The target is a DUF7848 domain-containing protein from Streptomyces.

Target sequence: MTRSVLRFVTHRIRQHPDTDVTFEAECLNCDWTATPSTDGAAVDLDCMRHTGRTEHGGFRRVCTSFALVERAE

Starting antibody Fv, numbered sequentially along its heavy (H:) and light (L:) chains: VH: EVQLVESGGGLVQPGGSLRLSCAASGFTFSEDHMSWVRQAPGKGLEWVSVIYITGSTRYADSVKGRFTISRHNSKNTLYLQMNSLRAEDTAVYYCARLYGYFDVWGQGTTVTVSS VL: DIVMTQSPSFLSASVGDRVTITCRASQGVNSKYFAWYQQKPGKAPKLLIYAASNLQSGVPSRFSGSGSGTEFTLTISSLQPEDFATYYCQQIYAGYLYTFGQGTKLEIK

Predicted starting complex, target first:
Amino acid sequence: MTRSVLRFVTHRIRQHPDTDVTFEAECLNCDWTATPSTDGAAVDLDCMRHTGRTEHGGFRRVCTSFALVERAE
Amino acid sequence: EVQLVESGGGLVQPGGSLRLSCAASGFTFSEDHMSWVRQAPGKGLEWVSVIYITGSTRYADSVKGRFTISRHNSKNTLYLQMNSLRAEDTAVYYCARLYGYFDVWGQGTTVTVSS
Amino acid sequence: DIVMTQSPSFLSASVGDRVTITCRASQGVNSKYFAWYQQKPGKAPKLLIYAASNLQSGVPSRFSGSGSGTEFTLTISSLQPEDFATYYCQQIYAGYLYTFGQGTKLEIK
């Protein structure tokens, strides 16, 4: 049985420098969405205001980031 | 009723400065994100800047480092400080409330940058 | 960078016509952050359709929106004289940038 020898090259992962971390939220009870932004606290405040107006308490929250994997050698 | 009224537009030379104001009424100003959107003569809409309810800000690349958005919540007023003005900054500047989308707009104030 | 391209840029149509305006994005966009605006000459824009297909309060039912991914459409089922305006699409993409299409000017024959 022939076995292949694999060469491993060290890699590093980081936030892609040309992108931001973004935040979104949507109500689970109606068609409302928070204003998407790079400010997660602002998105959460939007959700709390929506609850104050509607009594809807459930939200789907999404945090999106993009990564760059680079050869570290 | 919700209302936004811009002021402070005018004629200015390249390299000059101007401060725009936007007076808000009919809503709780401190609880809403606010933005500036501009429109060059005969051209489309271009987003300029946003200030979130947290006070954090974002800018279009075309104005970054030259323009500063700010707000004074107790005065219900949004500001745009424009420095190092260029001919391509000539536009009508709209104040807009950002509630998911730009749901309320002011009438605009005209900025003309020319020699 | 994302580019929003509207088609056509200029449209001439008669009262009663069905009109369709298309917005294409250079990358896939989230339909729940896609909007259409109407701007009449000398006036500020107003929000027409949000989340790709929802009519803003006070907007006549002859307006409708659809689409997802890279292609979105605005339809006016029976054109009225007051619909003479320029229409803009808009989306939010990564980095919270608020990108508008170049606009579609609708004129009545």

All structures and effects of sequence changes described here are inferred from computational predictions, not measured.

Q: What does H:H33K/H:S56N/L:Y33N do to the starting sequence?

A: It is predicted to destabilize the complex greatly, so the starting design remains the parent sequence. There, H:His33 in CDR-H1 rests against target Thr35 and hydrogen bonds to Asp46. H:Ser56 hydrogen bonds to target Asp39, and L:Tyr33 to target Glu24 while also covering Pro36. The new side chains may be unable to reproduce this geometry, but the design has no reliable modelled pose, and no single change can be blamed.

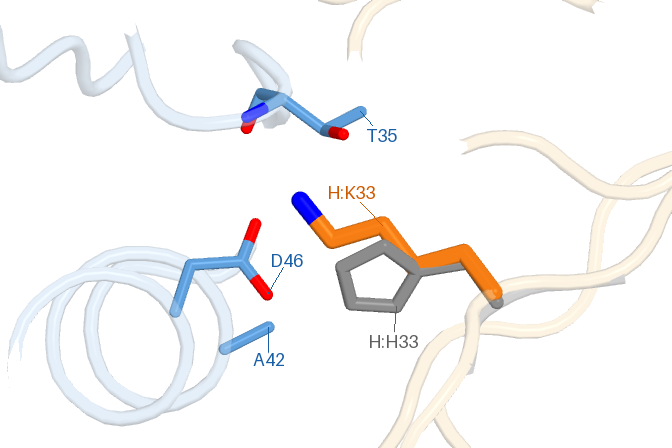
H:H33K is laid onto the parent's pose, with the old side chain in gray, the new one in orange, and target Thr35, Ala42 and Asp46 in blue. Here and below, any dashes link polar atoms that lie close in one sampled model; only those that persist from model to model count as bonds in the text.

Q: How does H:Y52N, in CDR-H2, fare?

A: This change is predicted to diminish binding and is dropped. H:Tyr52 lies against target Ser37 and Ala42, small residues that a broad ring can cover well. Asparagine is shorter and more polar, so it probably supplies less of that packing, although its own contacts cannot be determined with confidence.

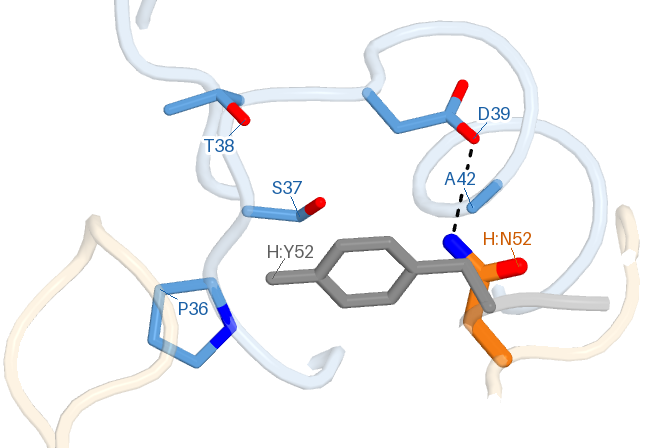
H:Y52N is shown with target Pro36, Ser37, Thr38, Asp39 and Ala42.

Q: What happens with L:Y33M/L:Y50S?

A: The pair is predicted to destabilize the complex, and the parent sequence stands. Methionine in CDR-L1 lacks the hydroxyl that L:Tyr33 offers target Glu24 and the ring it sets against Pro36. L:Tyr50, in the framework, has no consistent target contact but might support the nearby loops. The design's placement is uncertain, and either change could be responsible.

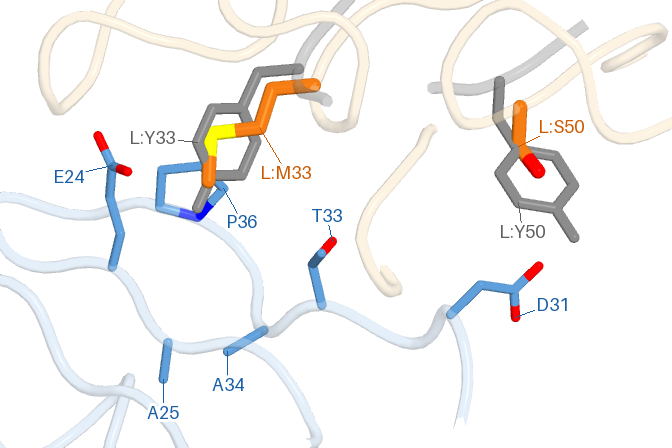
L:Y33M/L:Y50S appears beside target Glu24, Asp31, Thr33 and Pro36.

Q: What is the effect of H:T54F, in CDR-H2?

A: It is predicted to diminish binding sharply and is not kept. H:Thr54 hydrogen bonds to target Asp39 and fits against Ala41 and Ala42 in the adjoining helix. Phenylalanine has no hydroxyl and is much bulkier. Lost bonding and crowding are plausible causes, though there is no dependable pose to confirm them.

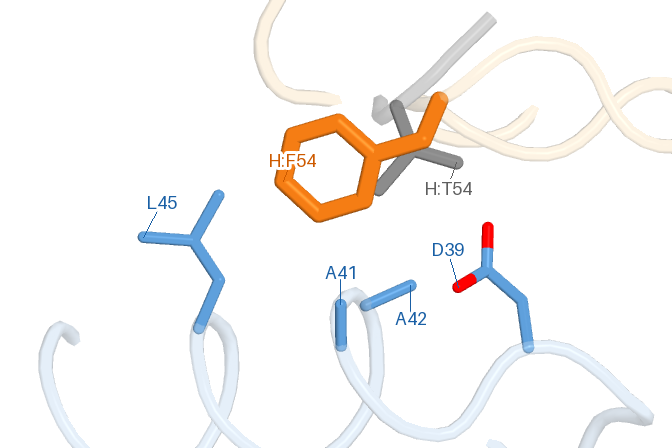
H:T54F is drawn with target Asp39, Ala41, Ala42 and Leu45.

Q: How does H:I53P/H:T54I/L:Y33F compare with the parent sequence?

A: This design is predicted to destabilize the complex severely and is set aside. In the parent, H:Ile53 makes hydrophobic contact with target Leu45; proline would shorten that reach and could bend CDR-H2. The other changes remove the hydroxyls that H:Thr54 and L:Tyr33 present to target Asp39 and Glu24. No clear binding arrangement emerges, and these possible costs cannot be separated.

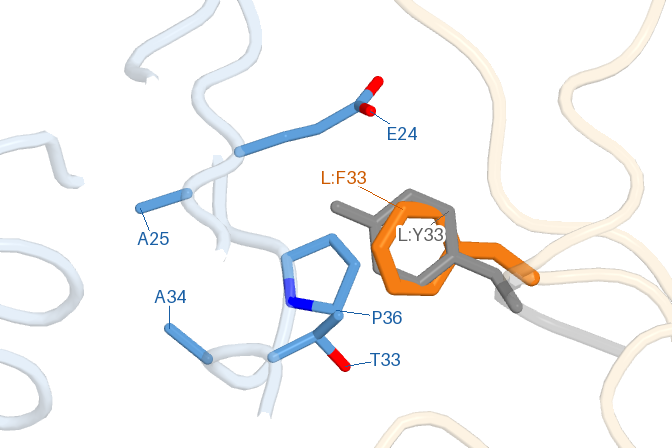
L:Y33F is shown near target Glu24, Thr33 and Pro36.

Q: What follows from H:D32E/H:G100P/L:Y93S?

A: Together these changes are predicted to boost binding, and the design becomes the parent sequence. H:Asp32 only grazes target Arg49, whereas the longer glutamate reaches it to form a salt bridge. In CDR-H3, H:Pro100 trades glycine's backbone hydrogen bond to target Thr35 for packing against that residue, and may stiffen the loop. Neither L:Tyr93 nor L:Ser93 engages the target consistently. Elsewhere, L:Lys32 gains contact with target Thr33, and L:Tyr96 loses contact with target Thr38. The credit belongs to the combination.

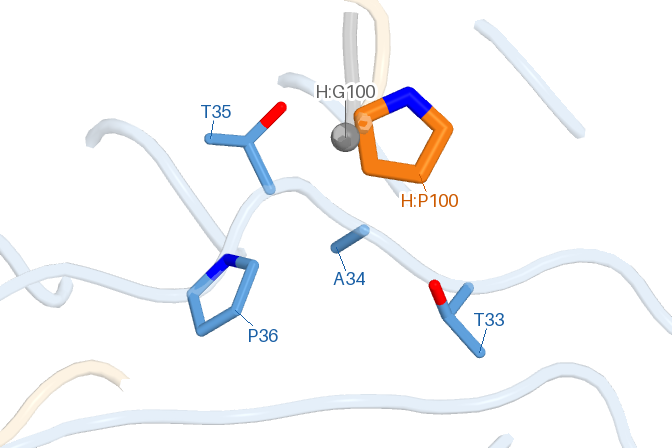
H:G100P appears with target Thr33, Ala34, Thr35 and Pro36.

Q: What does L:I92Y/L:A94L/L:Y98I, all in CDR-L3, do?

A: It is predicted to diminish binding, so the parent sequence is retained. L:Tyr92 preserves isoleucine's contact with target Pro36, hydrogen bonds to its backbone and also meets Thr35. However, L:Ile98 loses the bond that L:Tyr98 makes to that same backbone. L:Ala94 nestles against target Thr22, Pro36 and Ser37, while leucine only brushes Thr22, suggesting a space too tight for it. The losses appear to outweigh the gains.

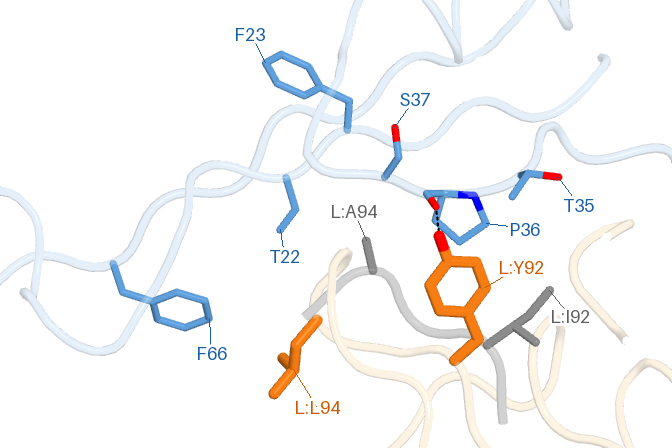
L:I92Y/L:A94L is drawn with target Thr22, Thr35, Pro36 and Ser37.

Q: How does H:Y52R affect the complex?

A: Arginine here is predicted to destabilize the complex greatly, and H:Tyr52 stays. Although acidic target Asp39 is nearby, a flexible, charged side chain seems a poor substitute for the ring against Ser37 and Ala42. The design cannot be positioned reliably, but the results for both arginine and asparagine suggest that tyrosine's packing matters.

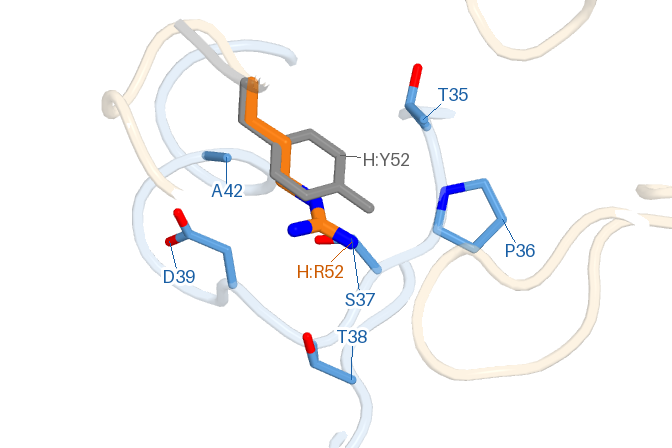
H:Y52R is laid onto the parent's pose beside target Ser37, Asp39 and Ala42.

Q: What about L:Y33L on its own?

A: It is predicted to leave binding about the same and is not adopted. L:Tyr33 hydrogen bonds to target Glu24 and lies against Glu24, Thr33 and Pro36; leucine retains only the Pro36 contact. Meanwhile, H:Tyr99 gains packing with target Asp46, and H:His33 loses it with target Thr35. The Glu24 bond thus seems dispensable in this parent, perhaps because a hydrophobic side chain still covers Pro36.

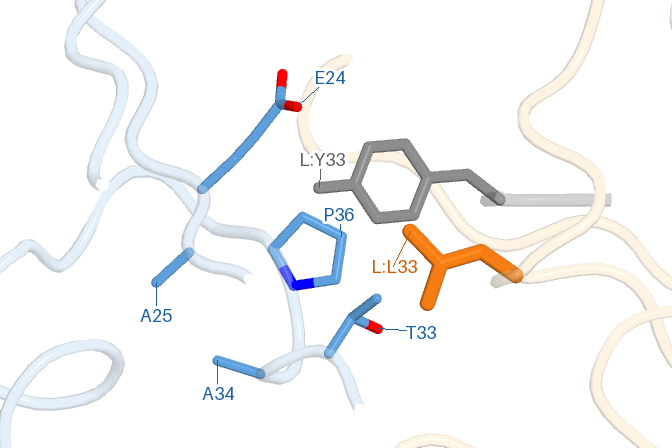
L:Y33L is shown with target Glu24, Thr33 and Pro36.

Q: What comes of L:Y33F/L:Y98L?

A: These changes are predicted to diminish binding, and both tyrosines remain. L:Phe33 still rests on target Glu24 and Pro36 but loses the hydrogen bond and the Thr33 contact. L:Leu98 gives up the bond to the target's Pro36 backbone, and the salt bridge from H:Glu32 to target Arg49 also disappears. Since leucine is tolerated in place of L:Tyr33, suspicion leans toward L:Y98L, though that change is not tested alone.

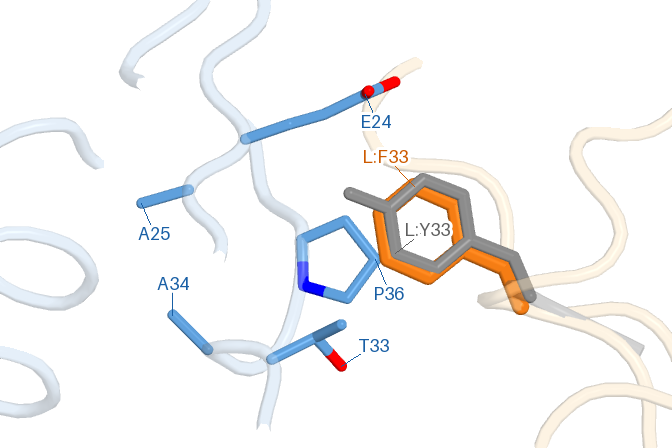
L:Y33F appears alongside target Glu24, Ala25, Thr33, Ala34 and Pro36.

Q: How does H:Y99D, in CDR-H3, fare?

A: This change is predicted to stabilize the complex and is carried forward. H:Tyr99 hydrogen bonds to target Trp32 and leans on Arg49, whereas aspartate makes only glancing contact with target Thr35 and Arg53. The bridge from H:Glu32 to target Arg49 is lost too, so the contacts do not explain the gain. One possibility is a longer-range attraction between the new negative charge and the target's arginines.

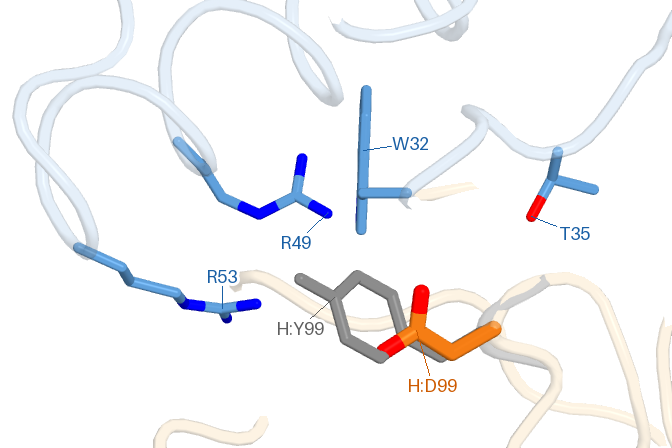
H:Y99D is drawn with target Trp32, Thr35, Arg49 and Arg53.

Q: What is the effect of L:N54K/L:G95S?

A: The pair is predicted to boost binding and joins the parent sequence. In CDR-L2, L:Asn54 hardly reaches target Asp31, but the longer, positive lysine forms a salt bridge with it. L:Ser95 stays peripheral like the glycine before it, skimming target Thr22 and now Asp20. Both H:Glu32 and H:Asp99 also gain salt bridges to target Arg49. Better charge pairing is a likely explanation, although neither change is isolated.

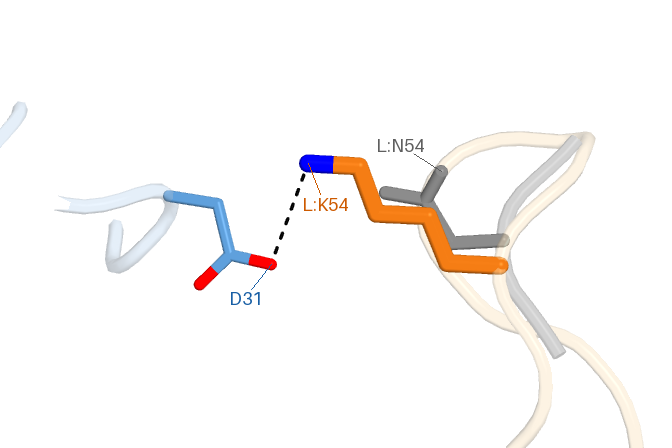
L:N54K is shown with target Asp31.

Q: What happens with H:P100N/L:A94L?

A: The design is predicted to destabilize the complex markedly and is discarded. H:Asn100 replaces proline's packing against target Thr35 with hydrogen bonds to Thr33 and Thr35. L:Leu94 loses alanine's close fit against target Thr22, Pro36 and Ser37, merely grazing Thr22 and Phe66. H:Arg58 gains a salt bridge to target Asp20, but those from H:Glu32 to target Arg53 and from H:Asp99 to target Arg49 break. The added bonds apparently cannot make up for a disturbed fit.

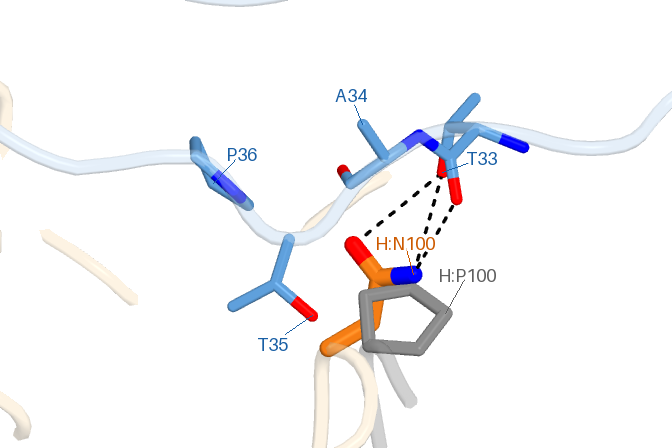
H:P100N appears beside target Thr33, Ala34, Thr35 and Pro36.

Q: What does H:S56K, in CDR-H2, do?

A: It is predicted to diminish binding, so serine is retained. H:Ser56 hydrogen bonds to target Asp39. Lysine, despite its complementary charge, only lies against that aspartate without forming a salt bridge, and H:Tyr52 loses contact with target Ala42. A short hydrogen bond donor probably suits this spacing better than a long cation.

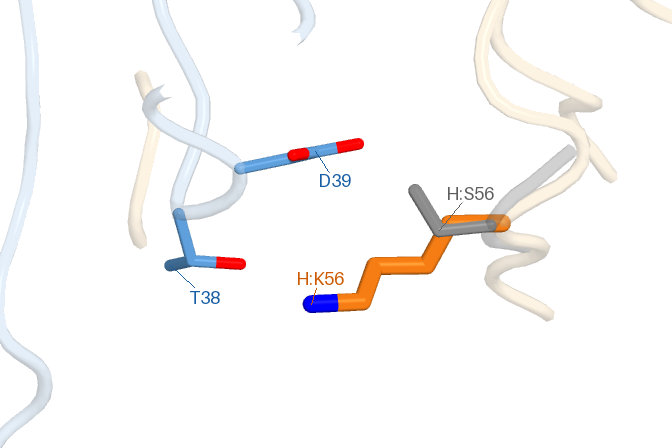
H:S56K is drawn with target Thr38 and Asp39.

Q: How does H:R58P/H:P100L/L:A94L compare with the parent sequence?

A: This combination is predicted to diminish binding greatly and is not kept. H:Pro58 loses arginine's hydrogen bond to target Thr38. H:Leu100 rests against target Thr33 instead of Thr35, to which its backbone now bonds, and L:Leu94 meets target Thr22 but no longer Pro36 or Ser37. The bridges from H:Glu32 to target Arg53 and from H:Asp99 to target Arg49 break again. Every design containing L:A94L fares worse, but always alongside other changes.

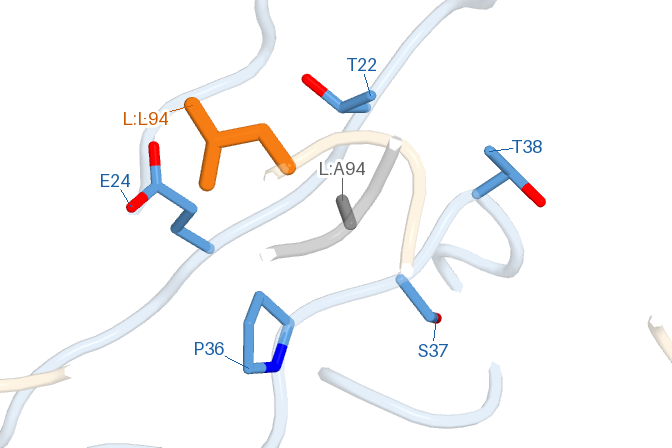
L:A94L is shown with target Thr22, Pro36 and Ser37.

Q: What follows from H:I53L?

A: Binding is predicted to be essentially unchanged, and the parent sequence keeps isoleucine. Leucine preserves the hydrophobic contact with target Leu45 and adds one with Ala42, which H:Tyr52 in turn loses. L:Tyr33 also loses its hydrogen bond to target Glu24. This patch of helix seems to accept either branched aliphatic side chain.

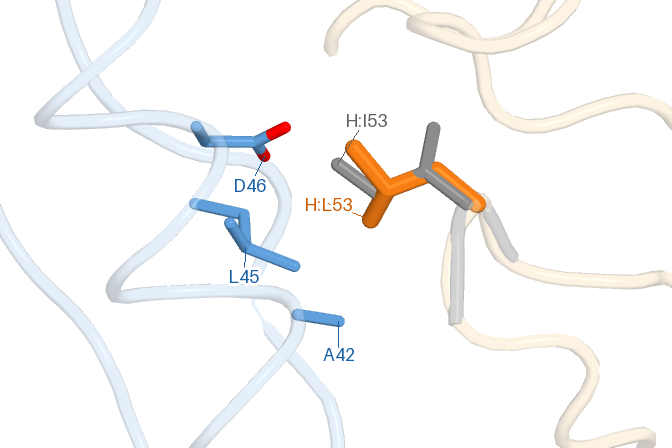
H:I53L appears with target Ala42, Leu45 and Asp46.

Q: What is the effect of H:E31Q/H:L98F/L:A94Y?

A: These changes are predicted to destabilize the complex severely and are dropped. H:Glu31 forms a salt bridge with target Arg53, which neutral glutamine cannot do, and also engages Arg49. H:Leu98 sits against target Thr35, and L:Ala94 against target Thr22, Pro36 and Ser37, where aromatic rings may be too bulky. Without a trustworthy pose, these explanations remain tentative.

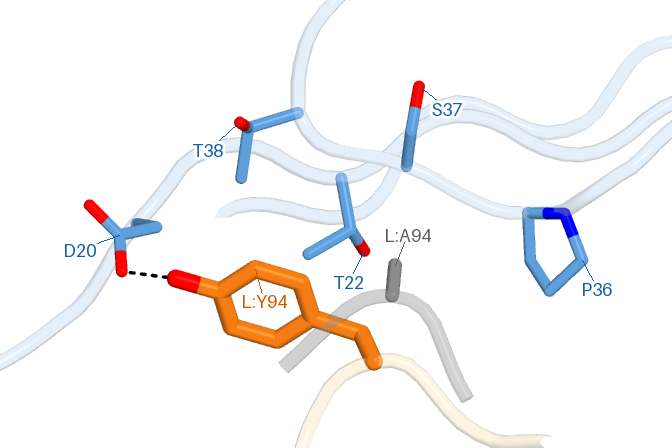
L:A94Y is drawn with target Asp20, Thr22, Pro36, Ser37 and Thr38.

Q: Which design is best overall?

A: It is the one carrying H:D32E/H:Y99D/H:G100P/L:N54K/L:Y93S/L:G95S. Relative to the start, this set is predicted to boost binding greatly, with moderate confidence in the modelled interface.

Final sequence: VH: EVQLVESGGGLVQPGGSLRLSCAASGFTFSEEHMSWVRQAPGKGLEWVSVIYITGSTRYADSVKGRFTISRHNSKNTLYLQMNSLRAEDTAVYYCARLDPYFDVWGQGTTVTVSS VL: DIVMTQSPSFLSASVGDRVTITCRASQGVNSKYFAWYQQKPGKAPKLLIYAASKLQSGVPSRFSGSGSGTEFTLTISSLQPEDFATYYCQQISASYLYTFGQGTKLEIK

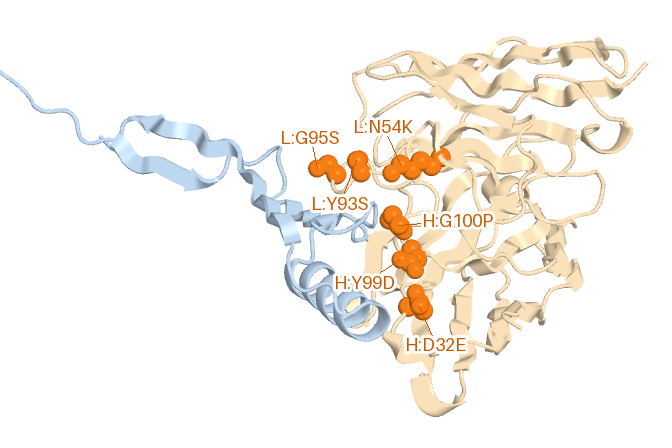
The whole final complex is shown with the target in pale blue, the binder in pale orange, and side chains that differ from the start as orange spheres.

Q: What does this target want from a binder?

A: The predictions favor acidic side chains facing target Arg49 and Arg53, supplied by H:Glu31, H:Glu32 and H:Asp99. Positive charges fit on the light chain, where L:Lys32 and L:Lys54 pair with target Glu26 and Asp31, respectively.

Along the target loop from Thr35 to Ser37, the favored design packs closely through H:Leu98, H:Pro100, L:Ile92, the small L:Ala94 and L:Tyr33, for which leucine also serves. Toward the helix, it uses an aromatic ring at H:Tyr52, a branched hydrophobic side chain at H:Ile53, and short hydroxyl side chains at H:Thr54 and H:Ser56 for target Asp39. H:His33 and H:Arg58 add hydrogen bonds to target Asp46 and Thr38.

The clearest things to avoid are asparagine or arginine in place of H:Tyr52, a bulky ring at H:Thr54 and lysine at H:Ser56. Enlarging L:Ala94 and replacing H:Pro100 or L:Tyr98 also look unfavorable, though that evidence comes only from combined changes.